# Tuning a minibinder against a Pseudomonas DUF3077 protein

Our target is a DUF3077 domain-containing protein from Pseudomonas.

Here is its sequence: MHPKNNTTASSAQESVLASLLVTRVSEFSPVSGGSLFAVVEGISCGDAMNVASASLSSAEALLGDLVADGDSVHQAYAIRALVREAKALIDSSVVSVELAEGAR

And here is the 79-residue minibinder we start from: NEIIDNPDYDDPENVKELMLILAEMLKAIMEGIKDFLKEEKENGNPKAMKKHLKKARKIAKKFLEIISKLREELKKKAS

Here is the predicted structure of the unmutated complex.
């Protein structure tokens, strides 16, 4: 039985993994000439996911208001924008994890 | 589900149920993010991290399809 915690590890592997787990470019809000926005590369995936979670929490609060007040097109627009942003942040981290997985 | 696949946008009860399903989907996306962060901190297994993010991404994509259609229908009523 091998101990789960391998303390000889993996400092170099952790360092490589940390440098691989940064955002990659993820474009969103497409128009005919390209996308209007993109997630910049090089940000910690953990930080990107914390921002995505905050955006989704805000979208959840707005959706609660929309449920209560029925039919605001403006709230539906805002919810979509927040979730579109959060999805782009998720996408930027999926690319990083795929690169880290493929490096094996 | 039938509400997600074929909502009756003229029935306020259907619209309200759709909005409540959207709220549940937001919670599920956030749960996937939470699971990714926990995996990153505890184990750092790229396969497990990828699985959590792809689950969240799939739900977010579906959410965006649904809210975009809802927006179109609300816009018709405002016109």
């Amino acid at each position: 039985m091998h101990p789960k915690n391998n303390t000889t590890a993996s400092s170099a592997q952790e360092s490589v993994l940390a440098s691989l787990l940064v955002t990659r470019v993820s474009e969103f809000s497409p128009v005919s000439g390209g996308s209007l926005f993109a997630v910049v590369e090089g940000i910690s995936c953990g930080d990107a996911m914390n921002v995505a979670s905050a955006s989704l929490s805000s979208a959840e609060a707005l959706l609660g208001d929309l449920v209560a007040d029925g039919d605001s097109v403006h709230q539906a627009y805002a919810i979509r924008a927040l979730v579109r942003e959060a999805k782009a942040l998720i996408d930027s981290s999926v690319v990083s994890v795929e690169l880290a997985e493929g490096a094996r | 589900n039938e509400i997600i696949d074929n909502p009756d946008y003229d029935d306020p009860e259907n619209v309200k149920e759709l909005m409540l399903i959207l709220a549940e989907m937001l919670k599920a996306i956030m749960e996937g993010i939470k699971d990714f962060l926990k995996e990153e901190k505890e184990n750092g297994n790229p396969k497990a991290m990828k699985k959590h993010l792809k689950k969240a991404r799939k739900i977010a994509k579906k959410f965006l399809e649904i809210i975009s259609k809802l927006r179109e229908e609300l816009k018709k009523k405002a016109s």

Every structure and every change in binding we discuss is a computed prediction, not a laboratory measurement.

## The binder's two helices

Our first trial takes binder Leu26 to Gly, in the first helix. The starting design has no reliable placement on the target, so we cannot say what the leucine touches. The binder with this substitution is predicted to be comparable to the running best, and we keep the original. The variant is just as hard to place, so we learn little about this position.

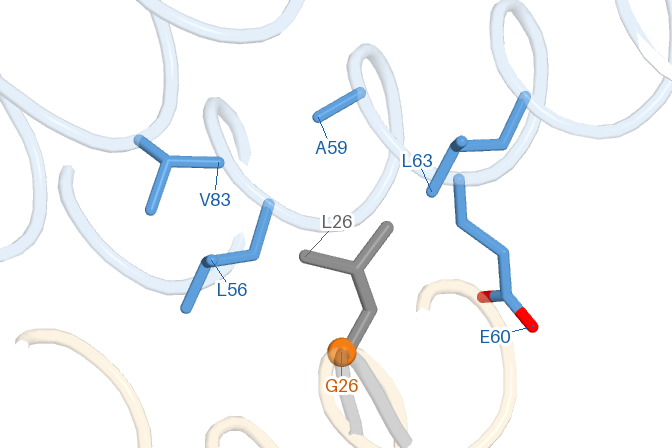
Binder Leu26 to Gly, with the old side chain in gray, the new residue in orange, and target Leu56, Ala59, Glu60, Leu63 and Val83 in blue. These views use one predicted model apiece and draw its polar contacts as dashes; the discussion ignores those that don't recur across predictions.

Next comes Arg57 to Met in the binder's second helix, again with no known partners. Looking at this substitution, the predicted binding verdict is unfavorable. It removes a positive charge, but without a trustworthy pose we have no contacts to explain the result.

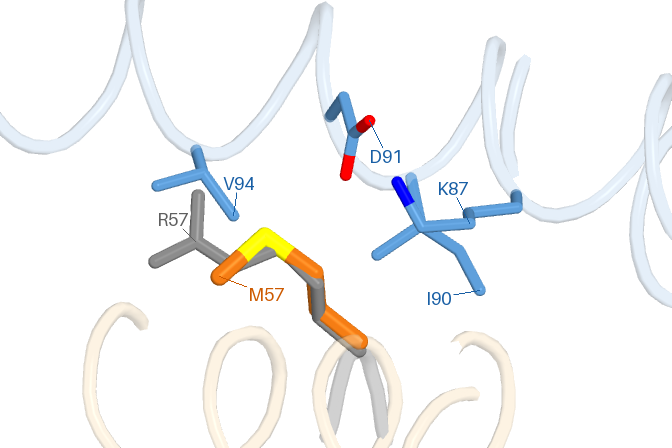
Binder Arg57 to Met, with target Lys87, Ile90, Asp91 and Val94.

Now we make two substitutions in that helix, Lys54 to Tyr and Lys75 to Leu. Neither lysine has contacts we can assign. Introducing the pair greatly raises the predicted affinity, and this becomes the running best. We now have a defined pose. Tyr54 lies against target Val94 and Glu98 and hydrogen-bonds to the glutamate, while Leu75 meets target Val73. Trading flexible charges for hydrophobic surface may anchor the helix at two distant points, though this trial cannot divide the credit.

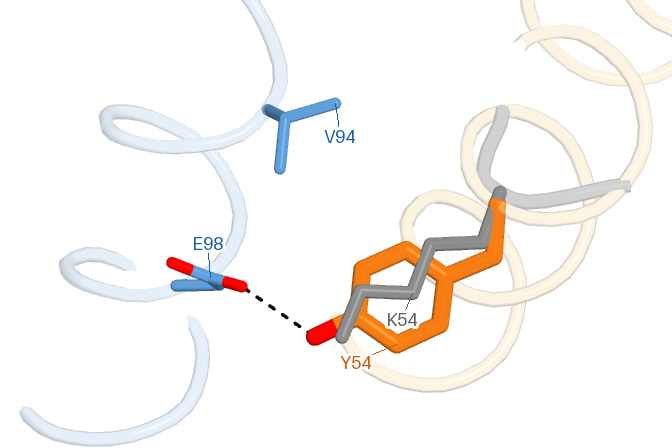
Binder Lys54 to Tyr, with target Val94 and Glu98.

Between those points we try Ser68 to Asp, where the binder's serine only grazes target Arg80. When this substitution is applied, binding is expected to strengthen, so we carry it forward. Asp68 forms a salt bridge with that arginine, and a carboxylate probably complements its positive charge better than a small neutral hydroxyl can.

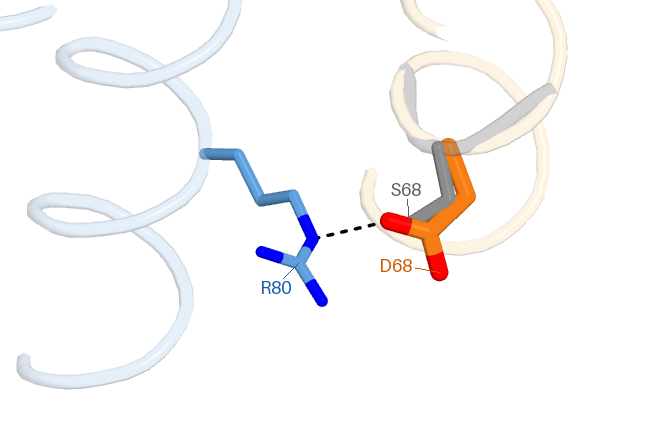
Binder Ser68 to Asp, with target Arg80.

## Along the hydrophobic face

Let's go to the far end of the binder's first helix and change Phe36 to Leu. The ring rests on target Met49 and Val97. The leucine variant loses a great deal of predicted affinity. It still reaches Met49 but not Val97, and neighboring binder Leu37 comes away from target Gly46. Being hydrophobic is apparently not enough here: the side chain seems to need the reach to span both partners.

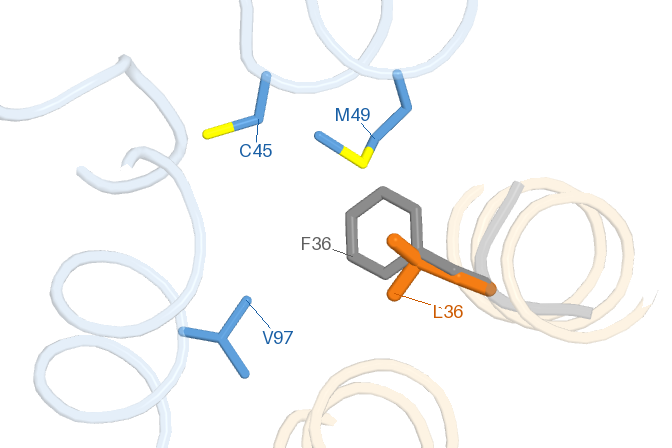
Binder Phe36 to Leu, with target Cys45, Met49 and Val97.

What about Phe63 to Tyr? This ring, on the binder's second helix, sits against target Ile79 and Val83. The binder with tyrosine is predicted to be far weaker than the running best. Both local contacts survive, but over on the first helix, binder Lys16 and Leu20 lose target Val67, and binder Ala23 loses target Leu63. Perhaps the added hydroxyl fits poorly in these nonpolar surroundings and nudges the neighboring helix away.

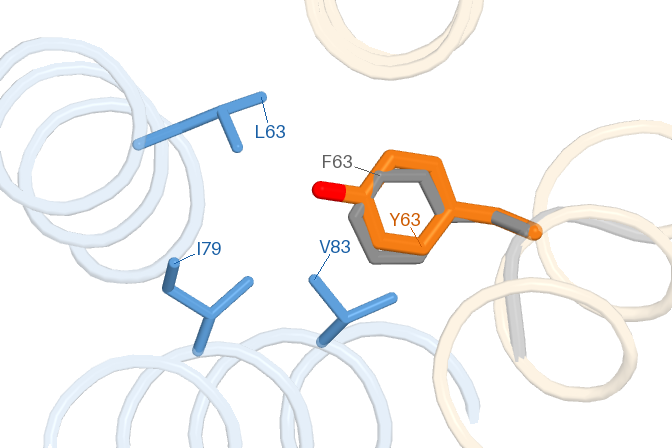
Binder Phe63 to Tyr, with target Leu63, Ile79 and Val83.

The next trial pairs Met19 to Ile in the binder's first helix with Leu53 to Pro in its second. The methionine touches target Leu66 and Val67, and the leucine touches target Ser93 and Val94. For this pair, the computed verdict is strongly unfavorable. Neither new residue holds a consistent contact, the binder shifts, and its Leu20, Ala23 and Met30 lose contacts too. Proline within a helix is a natural suspect, since it removes a backbone hydrogen bond, but the isoleucine may also contribute.

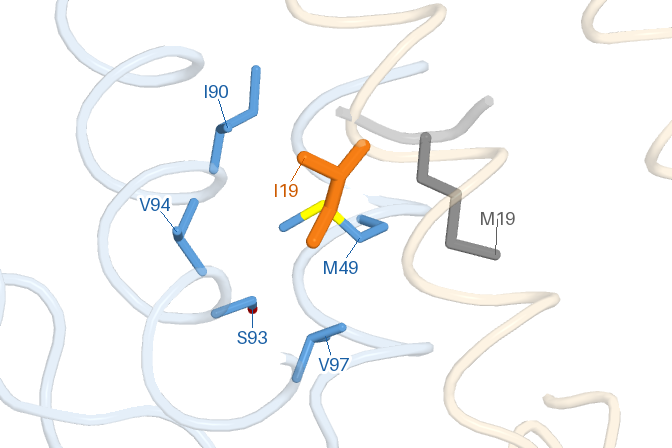
Binder Met19 to Ile, with the old binder laid onto the new pose, and target Met49, Ile90, Ser93, Val94 and Val97.

Now we take binder Tyr54 to Lys, restoring the original residue where the ring meets target Val94 and hydrogen-bonds to target Glu98. Introducing this substitution sharply lowers the predicted affinity. Yet the lysine still touches Val94, and even forms a salt bridge with Glu98. This isolates Tyr54 as an important part of our earlier pair, and suggests that a broad, rigid ring suits this patch better than a charge on a flexible chain.

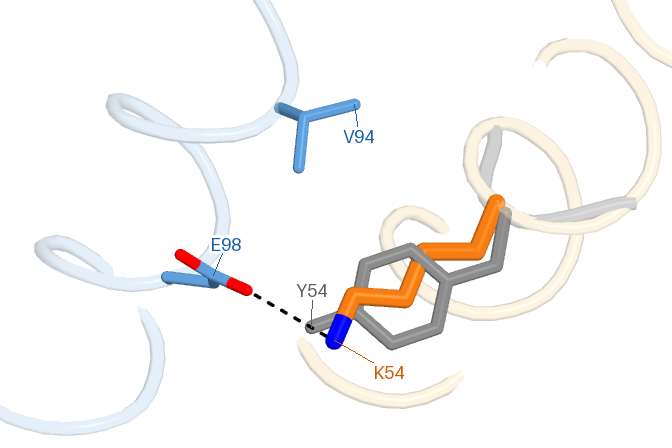
Binder Tyr54 to Lys, with target Val94 and Glu98.

Staying on the binder's second helix, we combine Arg57 to Asn with Phe63 to Ala. The arginine leans on target Val94, and the phenylalanine on target Ile79 and Val83. This variant suffers a large loss of modelled affinity. Asn57 hydrogen-bonds to target Lys87 and Asp91 and touches target Ile90, and the first helix gains some contacts. But Ala63 has no stable partner, binder Tyr54 leaves target Val94, and binder Ala23 leaves target Leu63. A gap left by the missing ring could outweigh the gains, although we cannot separate the two substitutions.

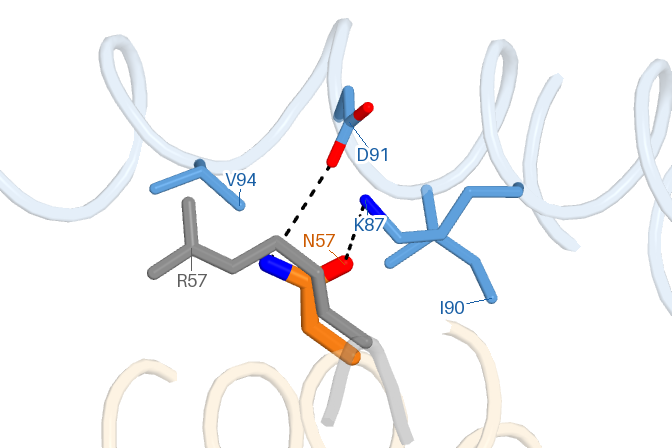
Binder Arg57 to Asn, with target Lys87, Ile90, Asp91 and Val94.

We return to binder position 19 with a single substitution, Met19 to Leu. Recall that the methionine lies on target Leu66 and Val67. With leucine there, binding is predicted to weaken considerably. The leucine keeps both partners and adds target Leu63, so the contacts do not explain the drop. Possibly an unbranched, flexible chain follows this surface better than a branched one.

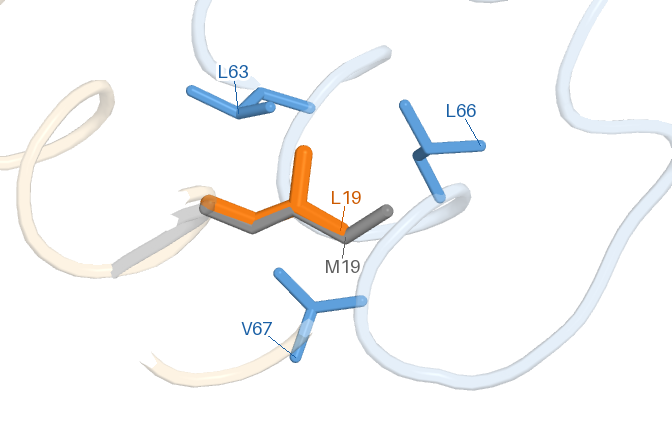
Binder Met19 to Leu, with target Leu63, Leu66 and Val67.

Now consider Leu26 to Arg together with Leu75 to Pro. Binder Leu26 covers target Ala59, Glu60 and Leu63, while Leu75, near the binder's end, meets target Val73. The binder with both is predicted to be on a par with the running best, which stays as it is. Arg26 keeps the leucine's partners, forms a salt bridge with target Glu60, and hydrogen-bonds to the backbone of target Leu56. Pro75 only brushes Val73, and other contacts come and go. Gains and losses may cancel, or each substitution may matter little.

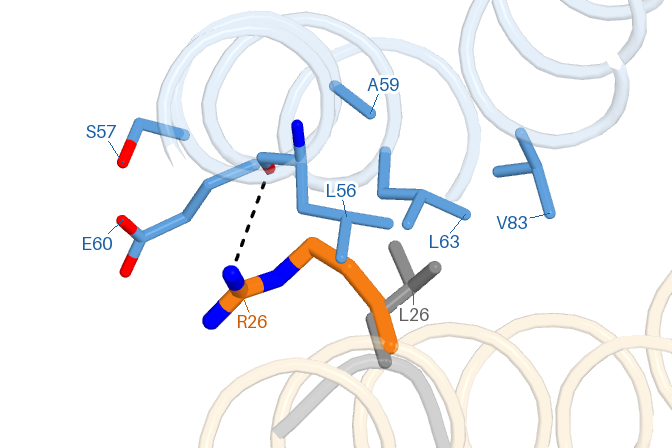
Binder Leu26 to Arg, with target Leu56, Ala59, Glu60 and Leu63.

## Around target Val67 and Val73

Next door on the binder's second helix, we try Leu74 to Ile. The leucine only skims target Ser72, Val73 and Ala76. Here the predicted binding verdict is unfavorable. Ile74 actually sits more firmly on Val73, so the contacts offer no explanation. Its branch next to the backbone may suit a helix less well.

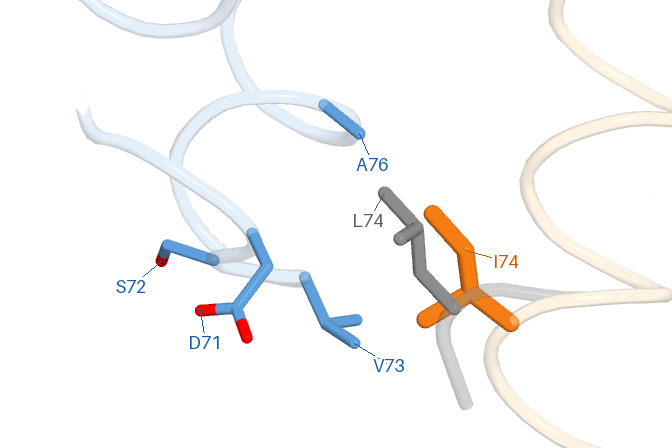
Binder Leu74 to Ile, with target Asp71, Ser72, Val73 and Ala76.

At the same lightly engaged position, we try Leu74 to Phe. Introducing the ring lowers the computed affinity. It reaches target Leu66, Asp71, Ser72, Val73 and Ala76, and binder Lys77 gains a salt bridge with that aspartate, but binder Leu20 loses target Val67. Making room for the ring may disturb the first helix. Notice that more contact need not mean a better fit.

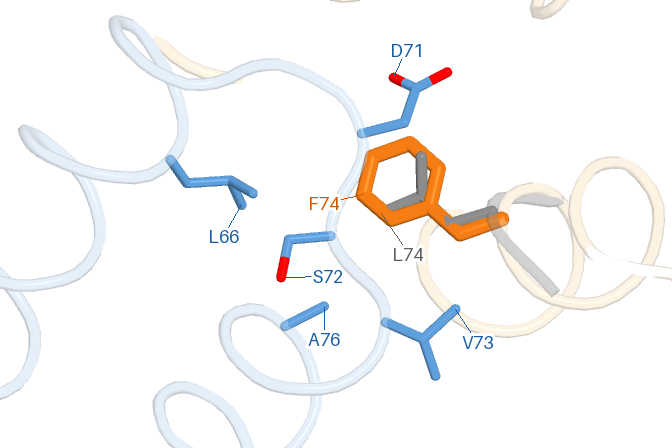
Binder Leu74 to Phe, with target Leu66, Asp71, Ser72, Val73 and Ala76.

Across on the binder's first helix comes Leu20 to Ser, where the leucine rests against target Val67. The serine variant loses predicted affinity. Ser20 makes no lasting contact, and binder Lys16 also lets go of Val67. A small polar side chain probably cannot cover this hydrophobic spot.

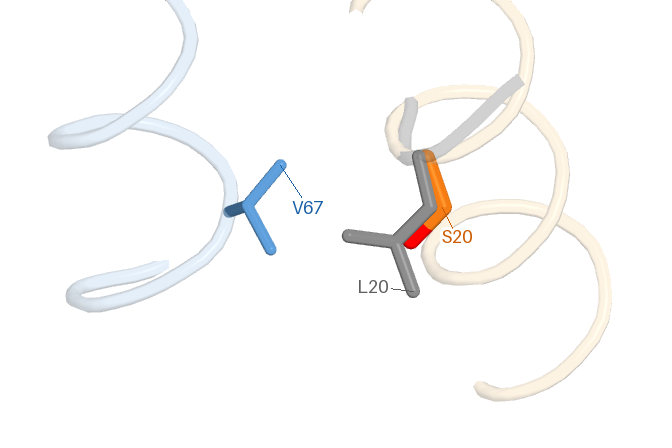
Binder Leu20 to Ser, with target Val67.

Then we have binder Leu74 to Tyr, again replacing that light touch on target Ser72, Val73 and Ala76. When this substitution is applied, binding is expected to weaken. The tyrosine finds no settled partner, and binder Leu75 loses target Val73. Isoleucine, phenylalanine and tyrosine make quite different contacts, yet all fall short, which suggests that leucine's shape matters more here than how much target it touches.

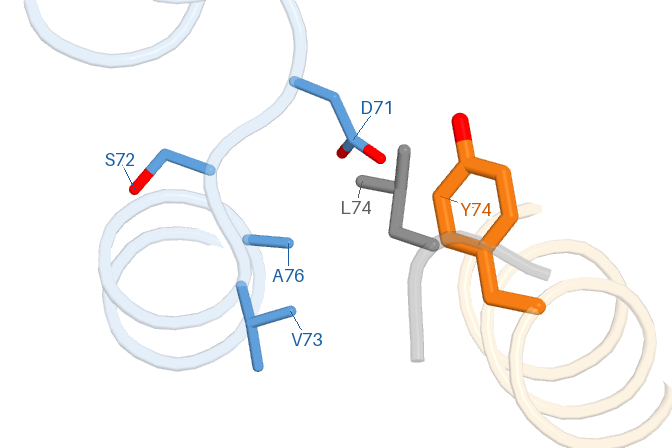
Binder Leu74 to Tyr, with target Asp71, Ser72, Val73 and Ala76.

One helical turn back, we change binder Arg71 to Tyr. The arginine lies against target Tyr77, with its positive charge close to target Arg80. The binder with tyrosine is predicted to be stronger than the running best, and takes its place. The ring nestles among target Val73, Ala76, Tyr77 and Arg80, and binder Asp68 gains a salt bridge with target Arg84. We have probably relieved a repulsion and improved the packing in one step.

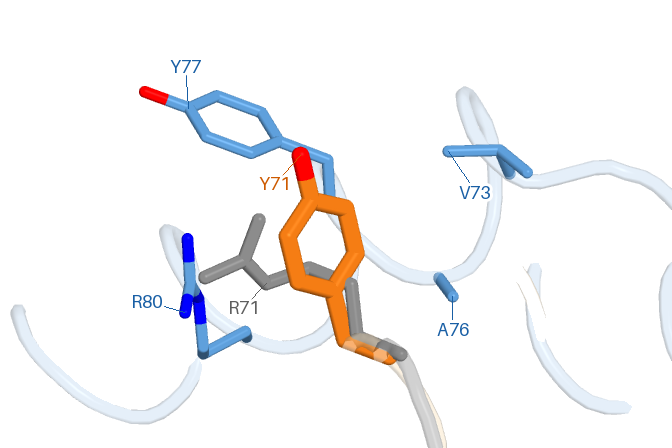
Binder Arg71 to Tyr, with target Val73, Ala76, Tyr77 and Arg80.

## The middle of the interface and the binder's turn

Now we pair Leu22 to Met with Ala60 to Leu, one on each binder helix. The leucine grazes target Leu63, and the alanine meets target Lys87. Looking at the pair, the predicted verdict is neutral, so we adopt neither. Met22 remains marginal, while Leu60 adds target Val83 and Ala86. Elsewhere binder Ile67 gains a contact, but binder Ala23, Met49 and Leu53 lose some. The packing seems merely to be redistributed.

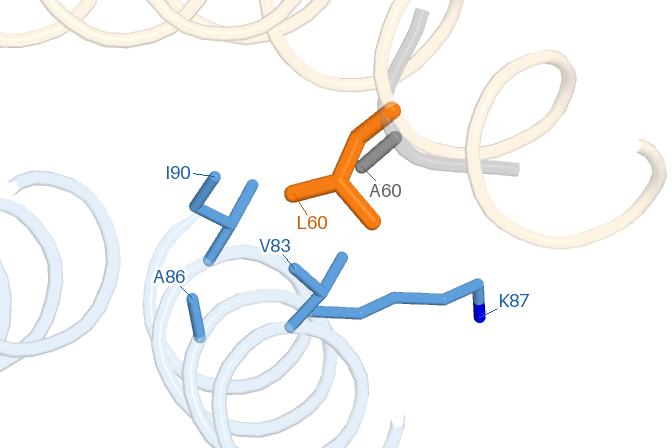
Binder Ala60 to Leu, with target Val83, Ala86, Lys87 and Ile90.

On either side of the turn joining the binder's helices, we try Glu40 to Leu and Pro46 to Leu. The glutamate just reaches target Leu21 and Gly46, and the proline sits on target Ala100 and Glu101. This variant roughly keeps its predicted affinity, and the running best stands. Leu40 stays peripheral and Leu46 adds target Arg104, while binder Phe36, Met49 and Lys50 give up contacts. Extra hydrophobic surface at this edge appears to buy little.

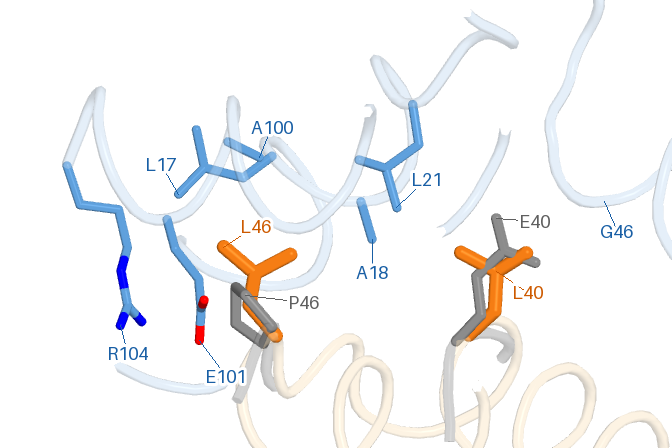
Binder Pro46 to Leu and Glu40 to Leu, with target Leu21, Gly46, Ala100, Glu101 and Arg104.

## The interface as a whole

Our best design carries Lys54 to Tyr, Ser68 to Asp, Arg71 to Tyr and Lys75 to Leu. It is predicted to bind far better than the start, with a confidently modelled interface.

Here is its sequence: NEIIDNPDYDDPENVKELMLILAEMLKAIMEGIKDFLKEEKENGNPKAMKKHLYKARKIAKKFLEIIDKLYEELLKKAS

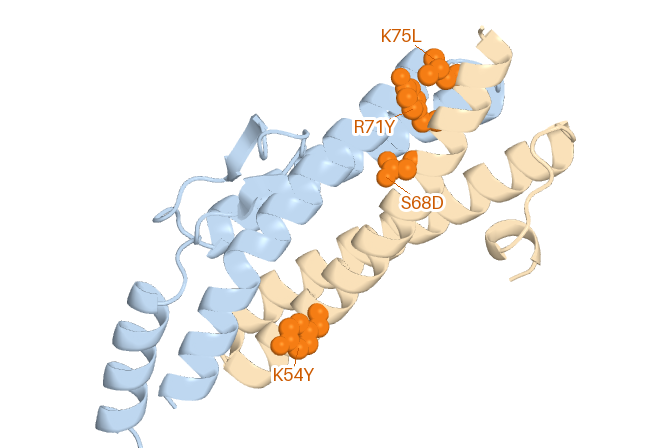
The final complex, with the target in pale blue, the binder in pale orange, and side chains that differ from the start as orange spheres.

So what does this target want? The predictions favor a long hydrophobic face across both binder helices, with particular shapes along it: methionine at 19 and leucine at 20 over target Val67, phenylalanine at 36 spanning target Met49 and Val97, and phenylalanine at 63 against target Ile79 and Val83. They favor tyrosine at 54, beside target Val94 and Glu98, and at 71, beside target Tyr77 and Arg80. They also favor a negative charge at 68, facing target Arg80 and Arg84. Binder Leu75 is retained, but its own contribution is never isolated.

The same predictions steer us away from lysine at binder position 54, arginine at 71, smaller side chains at 20 or 36, a hydroxyl on the ring at 63, and isoleucine or aromatic rings at 74. Proline at 53 is suspect, though only tested in a pair. Above all, they favor additions that leave the existing packing intact, because a new contact alone is no promise of better predicted binding.